# Shaping a minibinder for a DUF1801 protein

A tyrosine sits in a loop of the DUF1801 domain-containing protein from Maritimibacter, offering both a broad ring and a polar tip. Together with nearby strands and loops, it forms the site addressed by a 67-residue helical minibinder. All structures and binding outcomes here are computed predictions, with no laboratory measurement behind them.

Target sequence: MSMPDPHTEYLARLPADQCAALTALSARIRTRLPRAEACISYAMPAFRVTSSTGKPAIAAGFAAFTRHLGFYPFSGSIVPQLAPRLAKAGFKTSKSGVTFTPGHPLPDWALDDLIRLRLAEIG

Starting binder: QADRERKRALKRYFRRLYQRIAQEHGLDVKKMEFVVDLFEDLVENGDYTEEQFEELEEAMLYALKNQ

Structure prediction before any mutation:
């Protein structure tokens, strides 16, 4: 795409391992959301989709912190549904997000379920 | 120590501001739960400069007022 990717500046500022990890995550999200528009929401990289009724909504976002990374489905109701399984797989969670690291990326089942549940909420 | 207290103060400030905005607009605080949780996560996990925090605060206020 010839248009600038709004995530580029955010990713370029990160340490190499975090940049590589979030670049890879972005590609995995785009595979699952091929028509989503990349954007910045709440000062983080995110992906906007359009609901079945034509309303825009954020389906996924991610952020980097000093010691870890976060994935956010932009809903307070999704991560809690997966929290026991995520905890068994070694991932710390909150109501809004899942914490991971460059050396311990989110598994495909987690990304699949987080996105699927959020898309179901959006409609 | 000082960083932990700064983060607690920011979370407390944001929570009070969010509640005040919700009261002014008659919003149900529980329906806004993800915005509060997201911001608390970002504050807890991030090392924000004052300028970056002001940008996050403005983004939150805009989102809350345009629900």
């Amino acid at each position: 795409m010839s248009m600038p990717d709004p995530h580029t500046e955010y990713l370029a500022r990160l340490p190499a391992d975090q940049c590589a990890a979030l670049t890879a995550l972005s590609a995995r999200i785009r595979t699952r959301l091929p028509r989503a528009e990349a954007c910045i929401s709440y000062a983080m990289p995110a992906f906007r989709v359009t609901s079945s009724t034509g309303k825009p909504a954020i389906a996924a976002g991610f952020a980097a912190f000093t010691r870890h990374l976060g994935f956010y489905p932009f809903s307070g109701s999704i991560v809690p549904q997966l929290a026991p399984r995520l905890a068994k797989a070694g991932f710390k969670t909150s109501k809004s997000g899942v914490t991971f690291t460059p050396g311990h990326p989110l598994p495909d089942w987690a990304l699949d379920d987080l996105i699927r549940l959020r898309l179901a909420e959006i409609g | 120590q000082a960083d932990r207290e700064r983060k607690r103060a920011l979370k407390r400030y944001f929570r009070r501001l969010y509640q005040r905005i919700a009261q002014e607009h008659g919003l149900d605080v529980k329906k806004m739960e993800f915005v509060v949780d997201l911001f608390e996560d970002l504050v807890e996990n991030g090392d924000y400069t004052e300028e970056q925090f002001e940008e996050l605060e403005e983004a939150m206020l805009y989102a809350l007022k345009n629900q």

Every substitution is made in the binder. Each round is compared with the reference, the best design so far, which at first is the starting binder.

## Round 1: L38H

Binder Leu38, in the second helix, rests against the target's Tyr42, Met44 and Tyr72, and its backbone hydrogen-bonds to Ser96. Is L38H predicted to make the binder stickier?

Result: No, less sticky, so the reference stays. The variant has no reliable pose. Histidine probably sits poorly among these largely nonpolar neighbours.

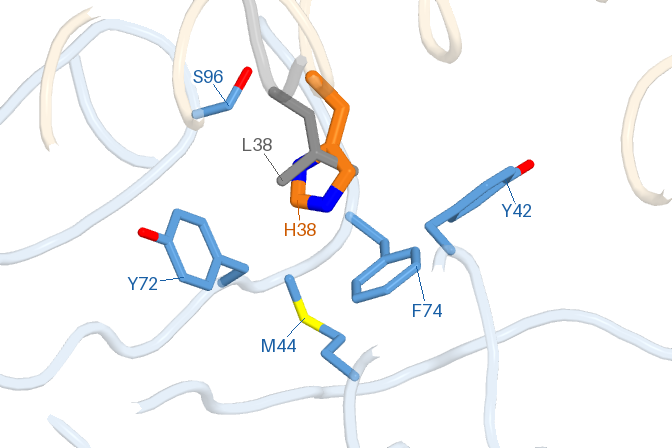
L38H beside target Tyr42, Met44, Tyr72, Phe74 and Ser96, with the old side chain gray, the new one orange and target residues blue. Dashes in these pictures mark polar contacts in a single prediction; the text goes by what most predictions agree on, which may be fewer bonds.

## Round 2: F39E

Binder Phe39, next along the helix, makes no consistent contact with the target. By your assessment, does F39E damage predicted binding?

Result: It does; predicted binding suffers, and the substitution is dropped. No dependable pose emerges, and target contacts do not explain why. The ring may support the binder's own fold.

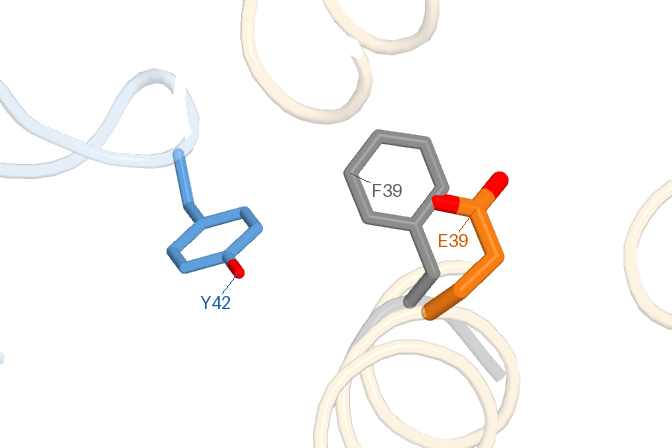
F39E with target Tyr42.

## Round 3: F34Y

Binder Phe34, in the second helix, lies against the target's loop residues Phe74 and Ser75. Hypothetically, would F34Y make predicted binding worse or better?

Result: Neither, so Phe34 stays. The tyrosine only grazes target Tyr42, Phe74, Gly76 and Ser96. Keeping an aromatic ring may be enough, with the hydroxyl adding no evident benefit.

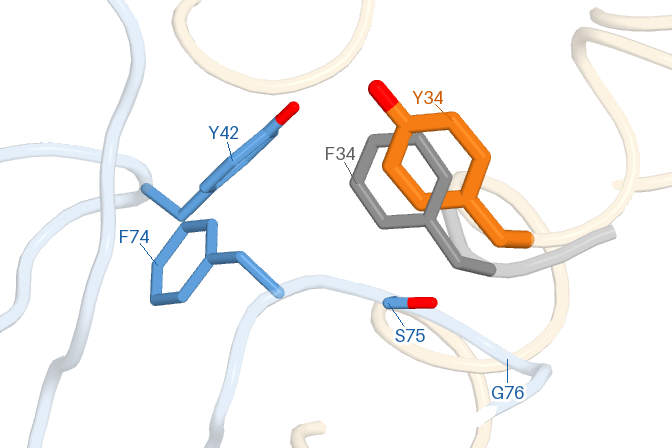
F34Y among target Tyr42, Phe74, Ser75 and Gly76.

## Round 4: D47N

Binder Asp47, in the loop after the second helix, hydrogen-bonds to target Thr66. Would D47N disrupt binding in the prediction?

Result: Yes, predicted binding is disrupted, and Asp47 stays. The variant cannot be placed with confidence. Asparagine has a similar shape but no charge, so it may be a weaker partner for the threonine.

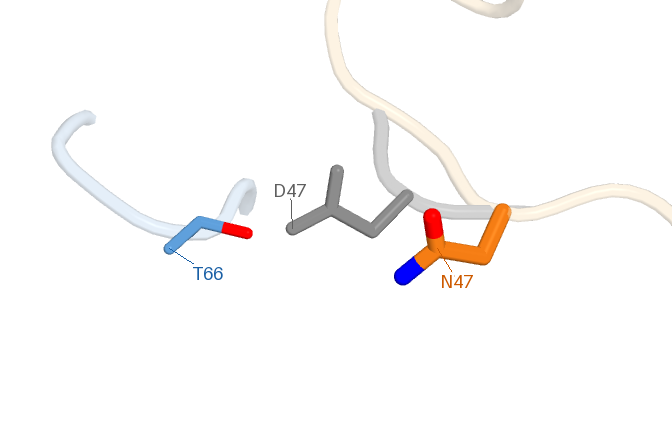
D47N near target Thr66.

## Round 5: F34I

F34I puts a branched aliphatic side chain where the binder's ring meets target Phe74 and Ser75. Is the binder expected to become stickier?

Result: No, less sticky, and the reference is unchanged. The pose becomes uncertain. Since tyrosine is tolerated, a flat ring seems to matter more than greasiness alone.

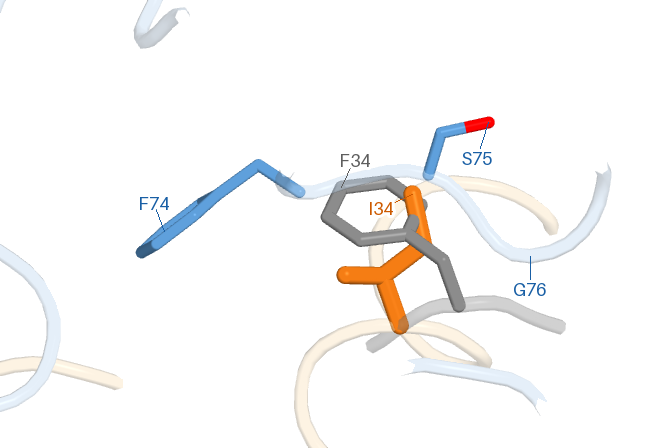
F34I beside target Phe74, Ser75 and Gly76.

## Round 6: L42F and A63S

Binder Leu42, in the second helix, contacts target Met44 and Phe65. Binder Ala63, in the third helix, touches target Tyr42. Would you judge that L42F with A63S damages predicted binding?

Result: It doesn't; predicted binding improves, and this pair enters the reference. Binder Phe42 keeps the leucine's partners and also reaches target Tyr72. Binder Ser63 still touches target Tyr42 and now hydrogen-bonds to its backbone, while binder Asp37 loses its backbone bond to target Ser96. Both the larger ring and the added hydroxyl could help, but their shares cannot be separated.

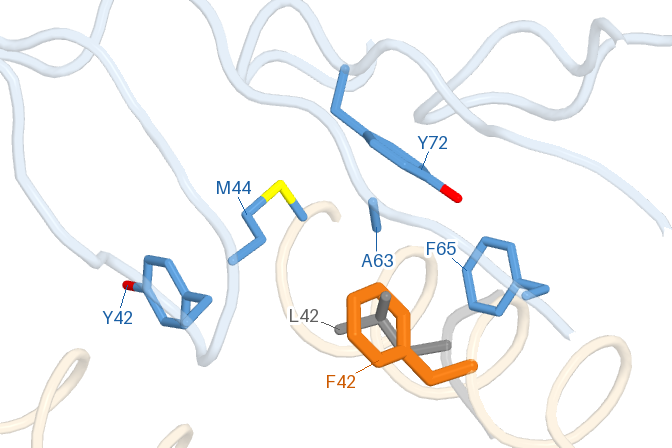
L42F with target Tyr42, Met44, Ala63, Phe65 and Tyr72.

## Round 7: F34K and Q67R

Binder Phe34 now contacts target Phe74, Ser75 and Ser96, while Gln67, at the binder's C-terminus, just brushes target Tyr42. Would F34K with Q67R make modelled binding worse or better?

Result: Much worse, and neither is kept. No trustworthy pose is found. Losing the ring would fit round 5, but the arginine may share the blame.

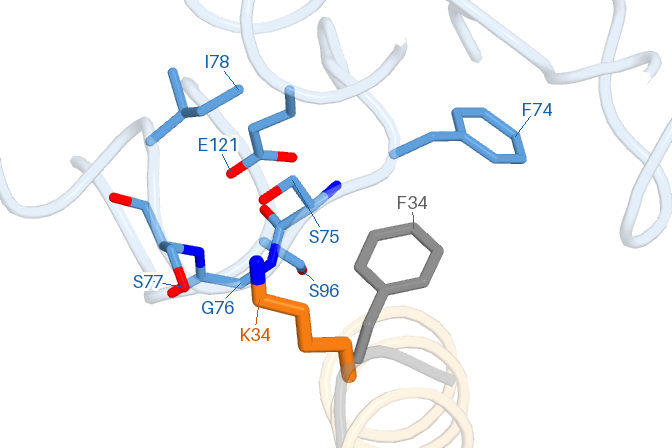
F34K, laid onto the earlier design's pose, near target Phe74, Ser75, Gly76 and Ser96.

## Round 8: G46I

Binder Gly46, in the loop after the second helix, only skims target Phe65. Would G46I disrupt predicted binding?

Result: Yes, predicted binding is disrupted, so glycine stays. Ile46 does settle against Phe65, and binder Asp37 gains hydrogen bonds to target Ser94 and Ser96, but binder Asp47 loses its bond to target Thr66. The loop may need backbone angles that come easily to glycine. Extra contacts do not guarantee a better design.

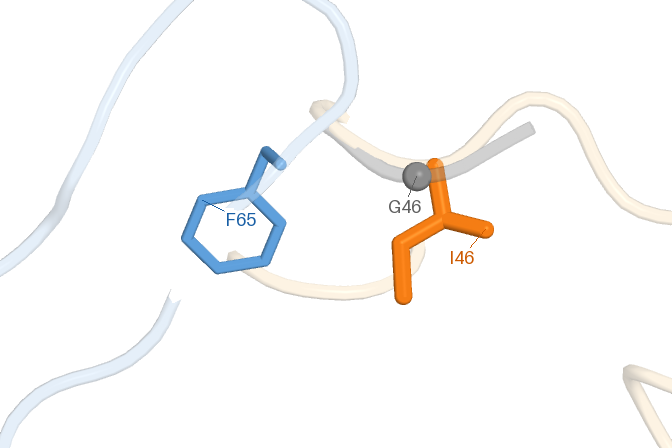
G46I beside target Phe65.

## Round 9: L38I

Binder Leu38 touches target Tyr42, Met44 and Tyr72. L38I moves the side chain's branch closer to the backbone. Does that make the binder stickier in the prediction?

Result: Yes, much stickier, and this design becomes the reference. Ile38 keeps Met44 and Tyr72 and exchanges Tyr42 for target Phe74. Target Ser96 loses contact with binder Phe34 but now touches and hydrogen-bonds to binder Asp37. The backbones of binder Asn45 and target Thr66 also pair up. With size unchanged, the likely cause is a shape that seats the helix better.

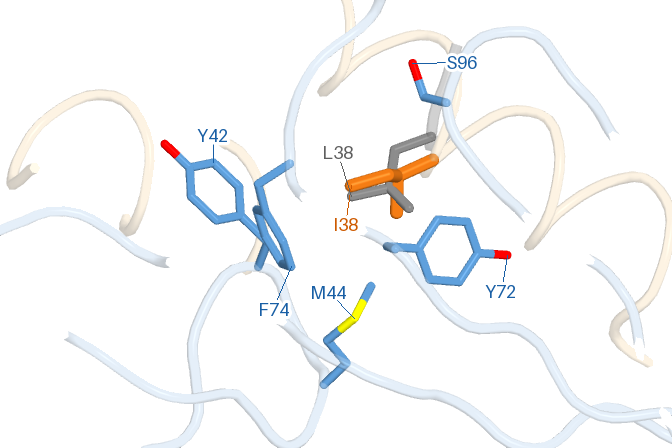
L38I among target Tyr42, Met44, Tyr72, Phe74 and Ser96.

## Round 10: I38Y

Binder Ile38 nestles among target Met44, Tyr72 and Phe74. How do you assess I38Y: does it damage predicted binding?

Result: It does; predicted binding suffers badly, and Ile38 stays. The variant has no reliable placement. Taken with histidine, this suggests that the pocket resists rigid rings with polar groups.

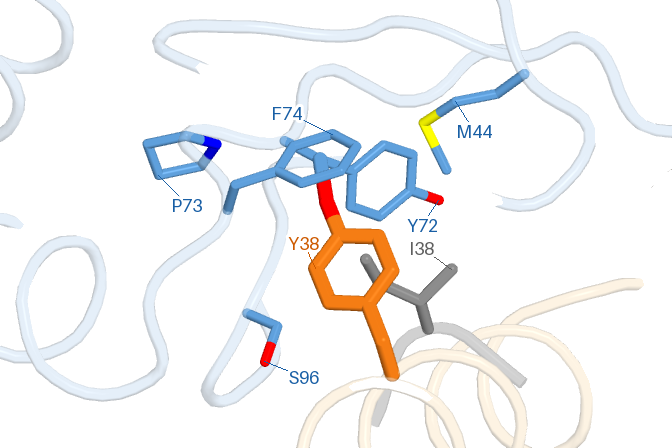
I38Y with target Met44, Tyr72, Pro73, Phe74 and Ser96.

## Round 11: L64A and Q67D

Binder Leu64, in the third helix, and the terminal Gln67 each touch target Tyr42 only lightly. Hypothetically, would L64A with Q67D make predicted binding worse or better?

Result: Neither, and the pair is not adopted. Ala64 still just grazes Tyr42. Asp67 hydrogen-bonds to target Ser41, forms a salt bridge with Arg48 and touches Ile58. Binder Glu33 pairs with target Lys95, and binder Phe34 and Ser63 add contacts with target Tyr42. Exposed polar pairs may gain little because water competes for them, or the substitutions may offset each other.

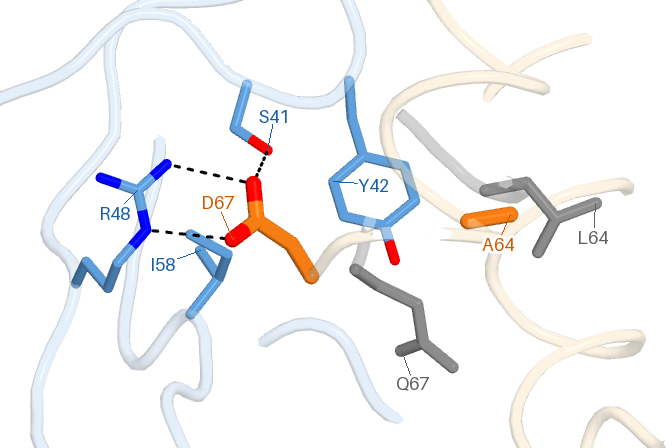
Q67D and L64A with target Ser41, Tyr42, Arg48 and Ile58.

## Round 12: F34L

Binder Phe34 still leans on target Phe74 and Ser75. Would F34L disrupt modelled binding?

Result: Yes, modelled binding is severely disrupted, and Phe34 stays. Leucine touches the same residues, but the neighbours shift. Binder Asp37 trades its side-chain grip on target Ser96 for a backbone bond, and target Tyr72 loses binder Ile38 while gaining binder Phe42. The ring may help position the whole helix.

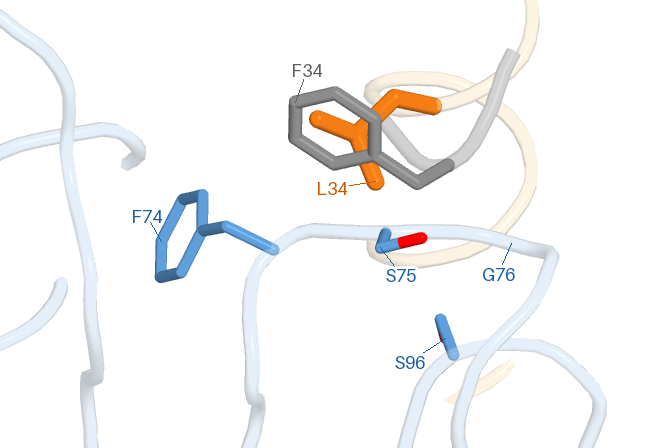
F34L beside target Phe74, Ser75, Gly76 and Ser96.

## Round 13: I38V and D47Y

Binder Ile38 contacts target Met44, Tyr72 and Phe74, while binder Asp47 now only brushes target Thr66. Are I38V and D47Y together predicted to make the binder stickier?

Result: No, far less sticky, and both are discarded. No convincing pose remains. Valine may underfill the pocket, tyrosine may upset the binder's loop, or both.

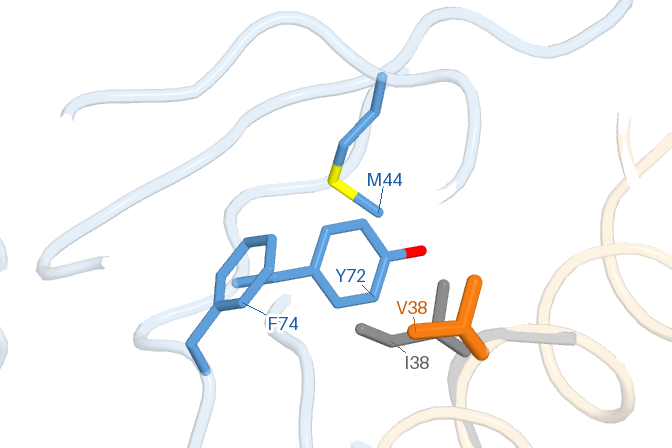
I38V among target Met44, Tyr72 and Phe74.

## Round 14: V35M

Binder Val35, in the second helix, sits against target Tyr42. In your assessment, does V35M damage predicted binding?

Result: It does; predicted binding suffers greatly, so Val35 stays. Met35 keeps the contact and adds a backbone hydrogen bond to Tyr42. However, binder Ile38 swaps target Phe74 for Tyr42, and the backbone pairing of binder Asn45 with target Thr66 disappears. The longer side chain appears to undo the seating gained in round 9.

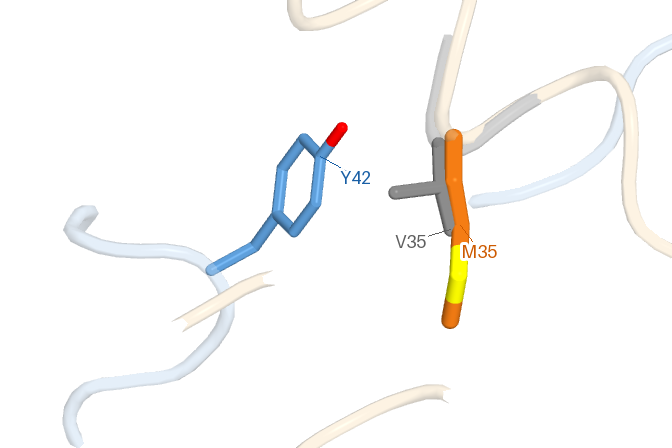
V35M beside target Tyr42.

## Round 15: N45L

Binder Asn45, ending the second helix, touches target Phe65 and His68 and pairs its backbone with that of Thr66. Would N45L make predicted binding worse or better?

Result: Better, and this is the new reference. Leu45 lets go of His68, keeps Phe65 and the backbone pairing, and bonds further to Thr66 through its backbone. Binder Asp47 gains a backbone bond to Thr66, and binder Phe34 reaches target Tyr42, though binder Phe42 loses target Met44 and Ala63. Leucine probably suits the Phe65 ring better than an amide does, and backbone bonds need no polar side chain.

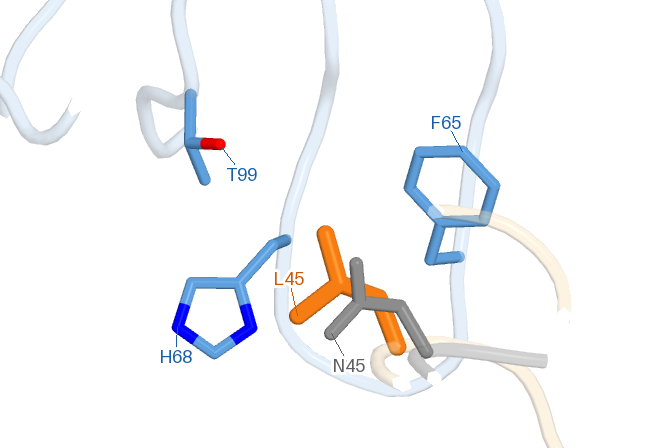
N45L with target Phe65, His68 and Thr99.

## Round 16: F34M and L45T

Binder Phe34 contacts target Tyr42, Phe74 and Ser75. Binder Leu45 rests on target Phe65, its backbone bonded to Thr66. Would F34M with L45T disrupt predicted binding?

Result: Yes, predicted binding is heavily disrupted, and the reference stands. The pose is no longer reliable. Losing the ring and shortening the side chain beside Phe65 are both plausible causes, and neither is isolated here.

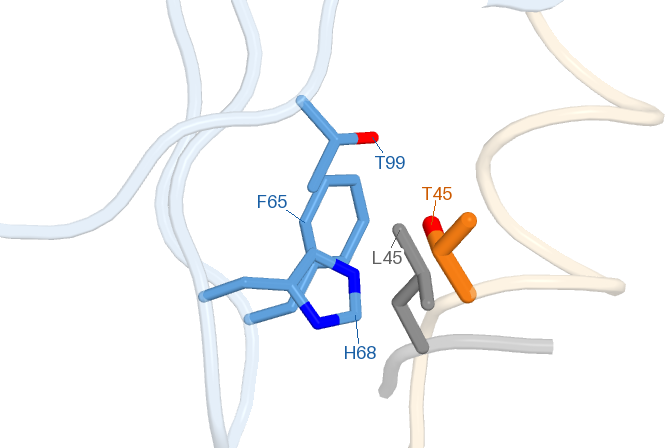
L45T near target Phe65, His68 and Thr99.

## Round 17: M60F

Binder Met60, in the third helix, makes only glancing contact with target Tyr42 and Ala43. Is M60F expected to make the binder stickier?

Result: No, about equally sticky, so Met60 stays. Phe60 lies more fully against both residues. Binder Phe42 regains target Met44 and Ala63 but loses Ala43, and binder Phe34 loses target Tyr42. The gains and losses may simply cancel.

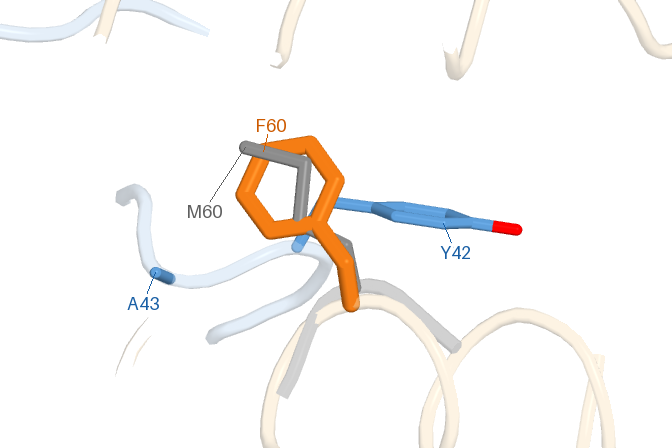
M60F beside target Tyr42 and Ala43.

## What this target wants from a binder

The best design is the one from round 15, carrying L38I, L42F, N45L and A63S. It is predicted to bind far better than the starting binder, and its interface is modelled with confidence.

Final binder: QADRERKRALKRYFRRLYQRIAQEHGLDVKKMEFVVDIFEDFVELGDYTEEQFEELEEAMLYSLKNQ

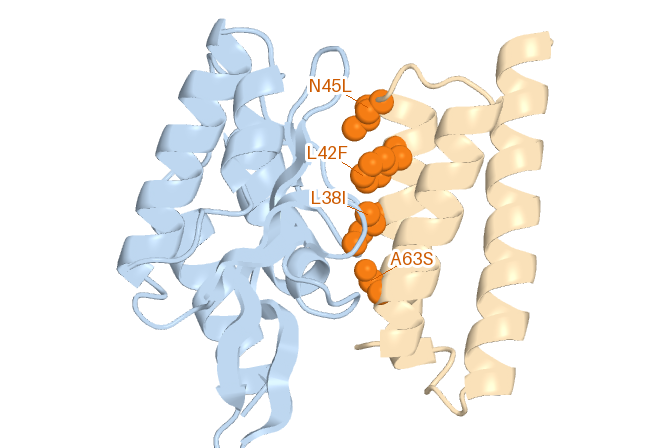
The final complex, with the target pale blue, the binder pale orange and side chains that differ from the start as orange spheres.

The predictions favor a closely fitted, largely nonpolar face on the binder's second helix. They call for an aromatic ring at position 34 against target Tyr42, Phe74 and Ser75, a compact valine at 35 beside target Tyr42, and isoleucine at 38 among target Met44, Tyr72 and Phe74. Leucine at 45 suits target Phe65. Phenylalanine at 42, against target Ala43 and Phe65, and serine at 63, bonded to the backbone of target Tyr42, are supported as a pair.

Polar contacts complete the modelled interface. Binder Asp37 bonds to target Ser96 and binder Asp41 to target Tyr72, though neither is varied here. The backbones of binder Leu45 and Asp47 hold target Thr66.

The predictions argue against aliphatic side chains at binder position 34, methionine at 35, polar rings at 38, glutamate at 39, isoleucine in place of Gly46 and asparagine in place of Asp47. Added contacts from positions 60 and 67 bring no clear predicted gain, so the fit of the second helix deserves attention first.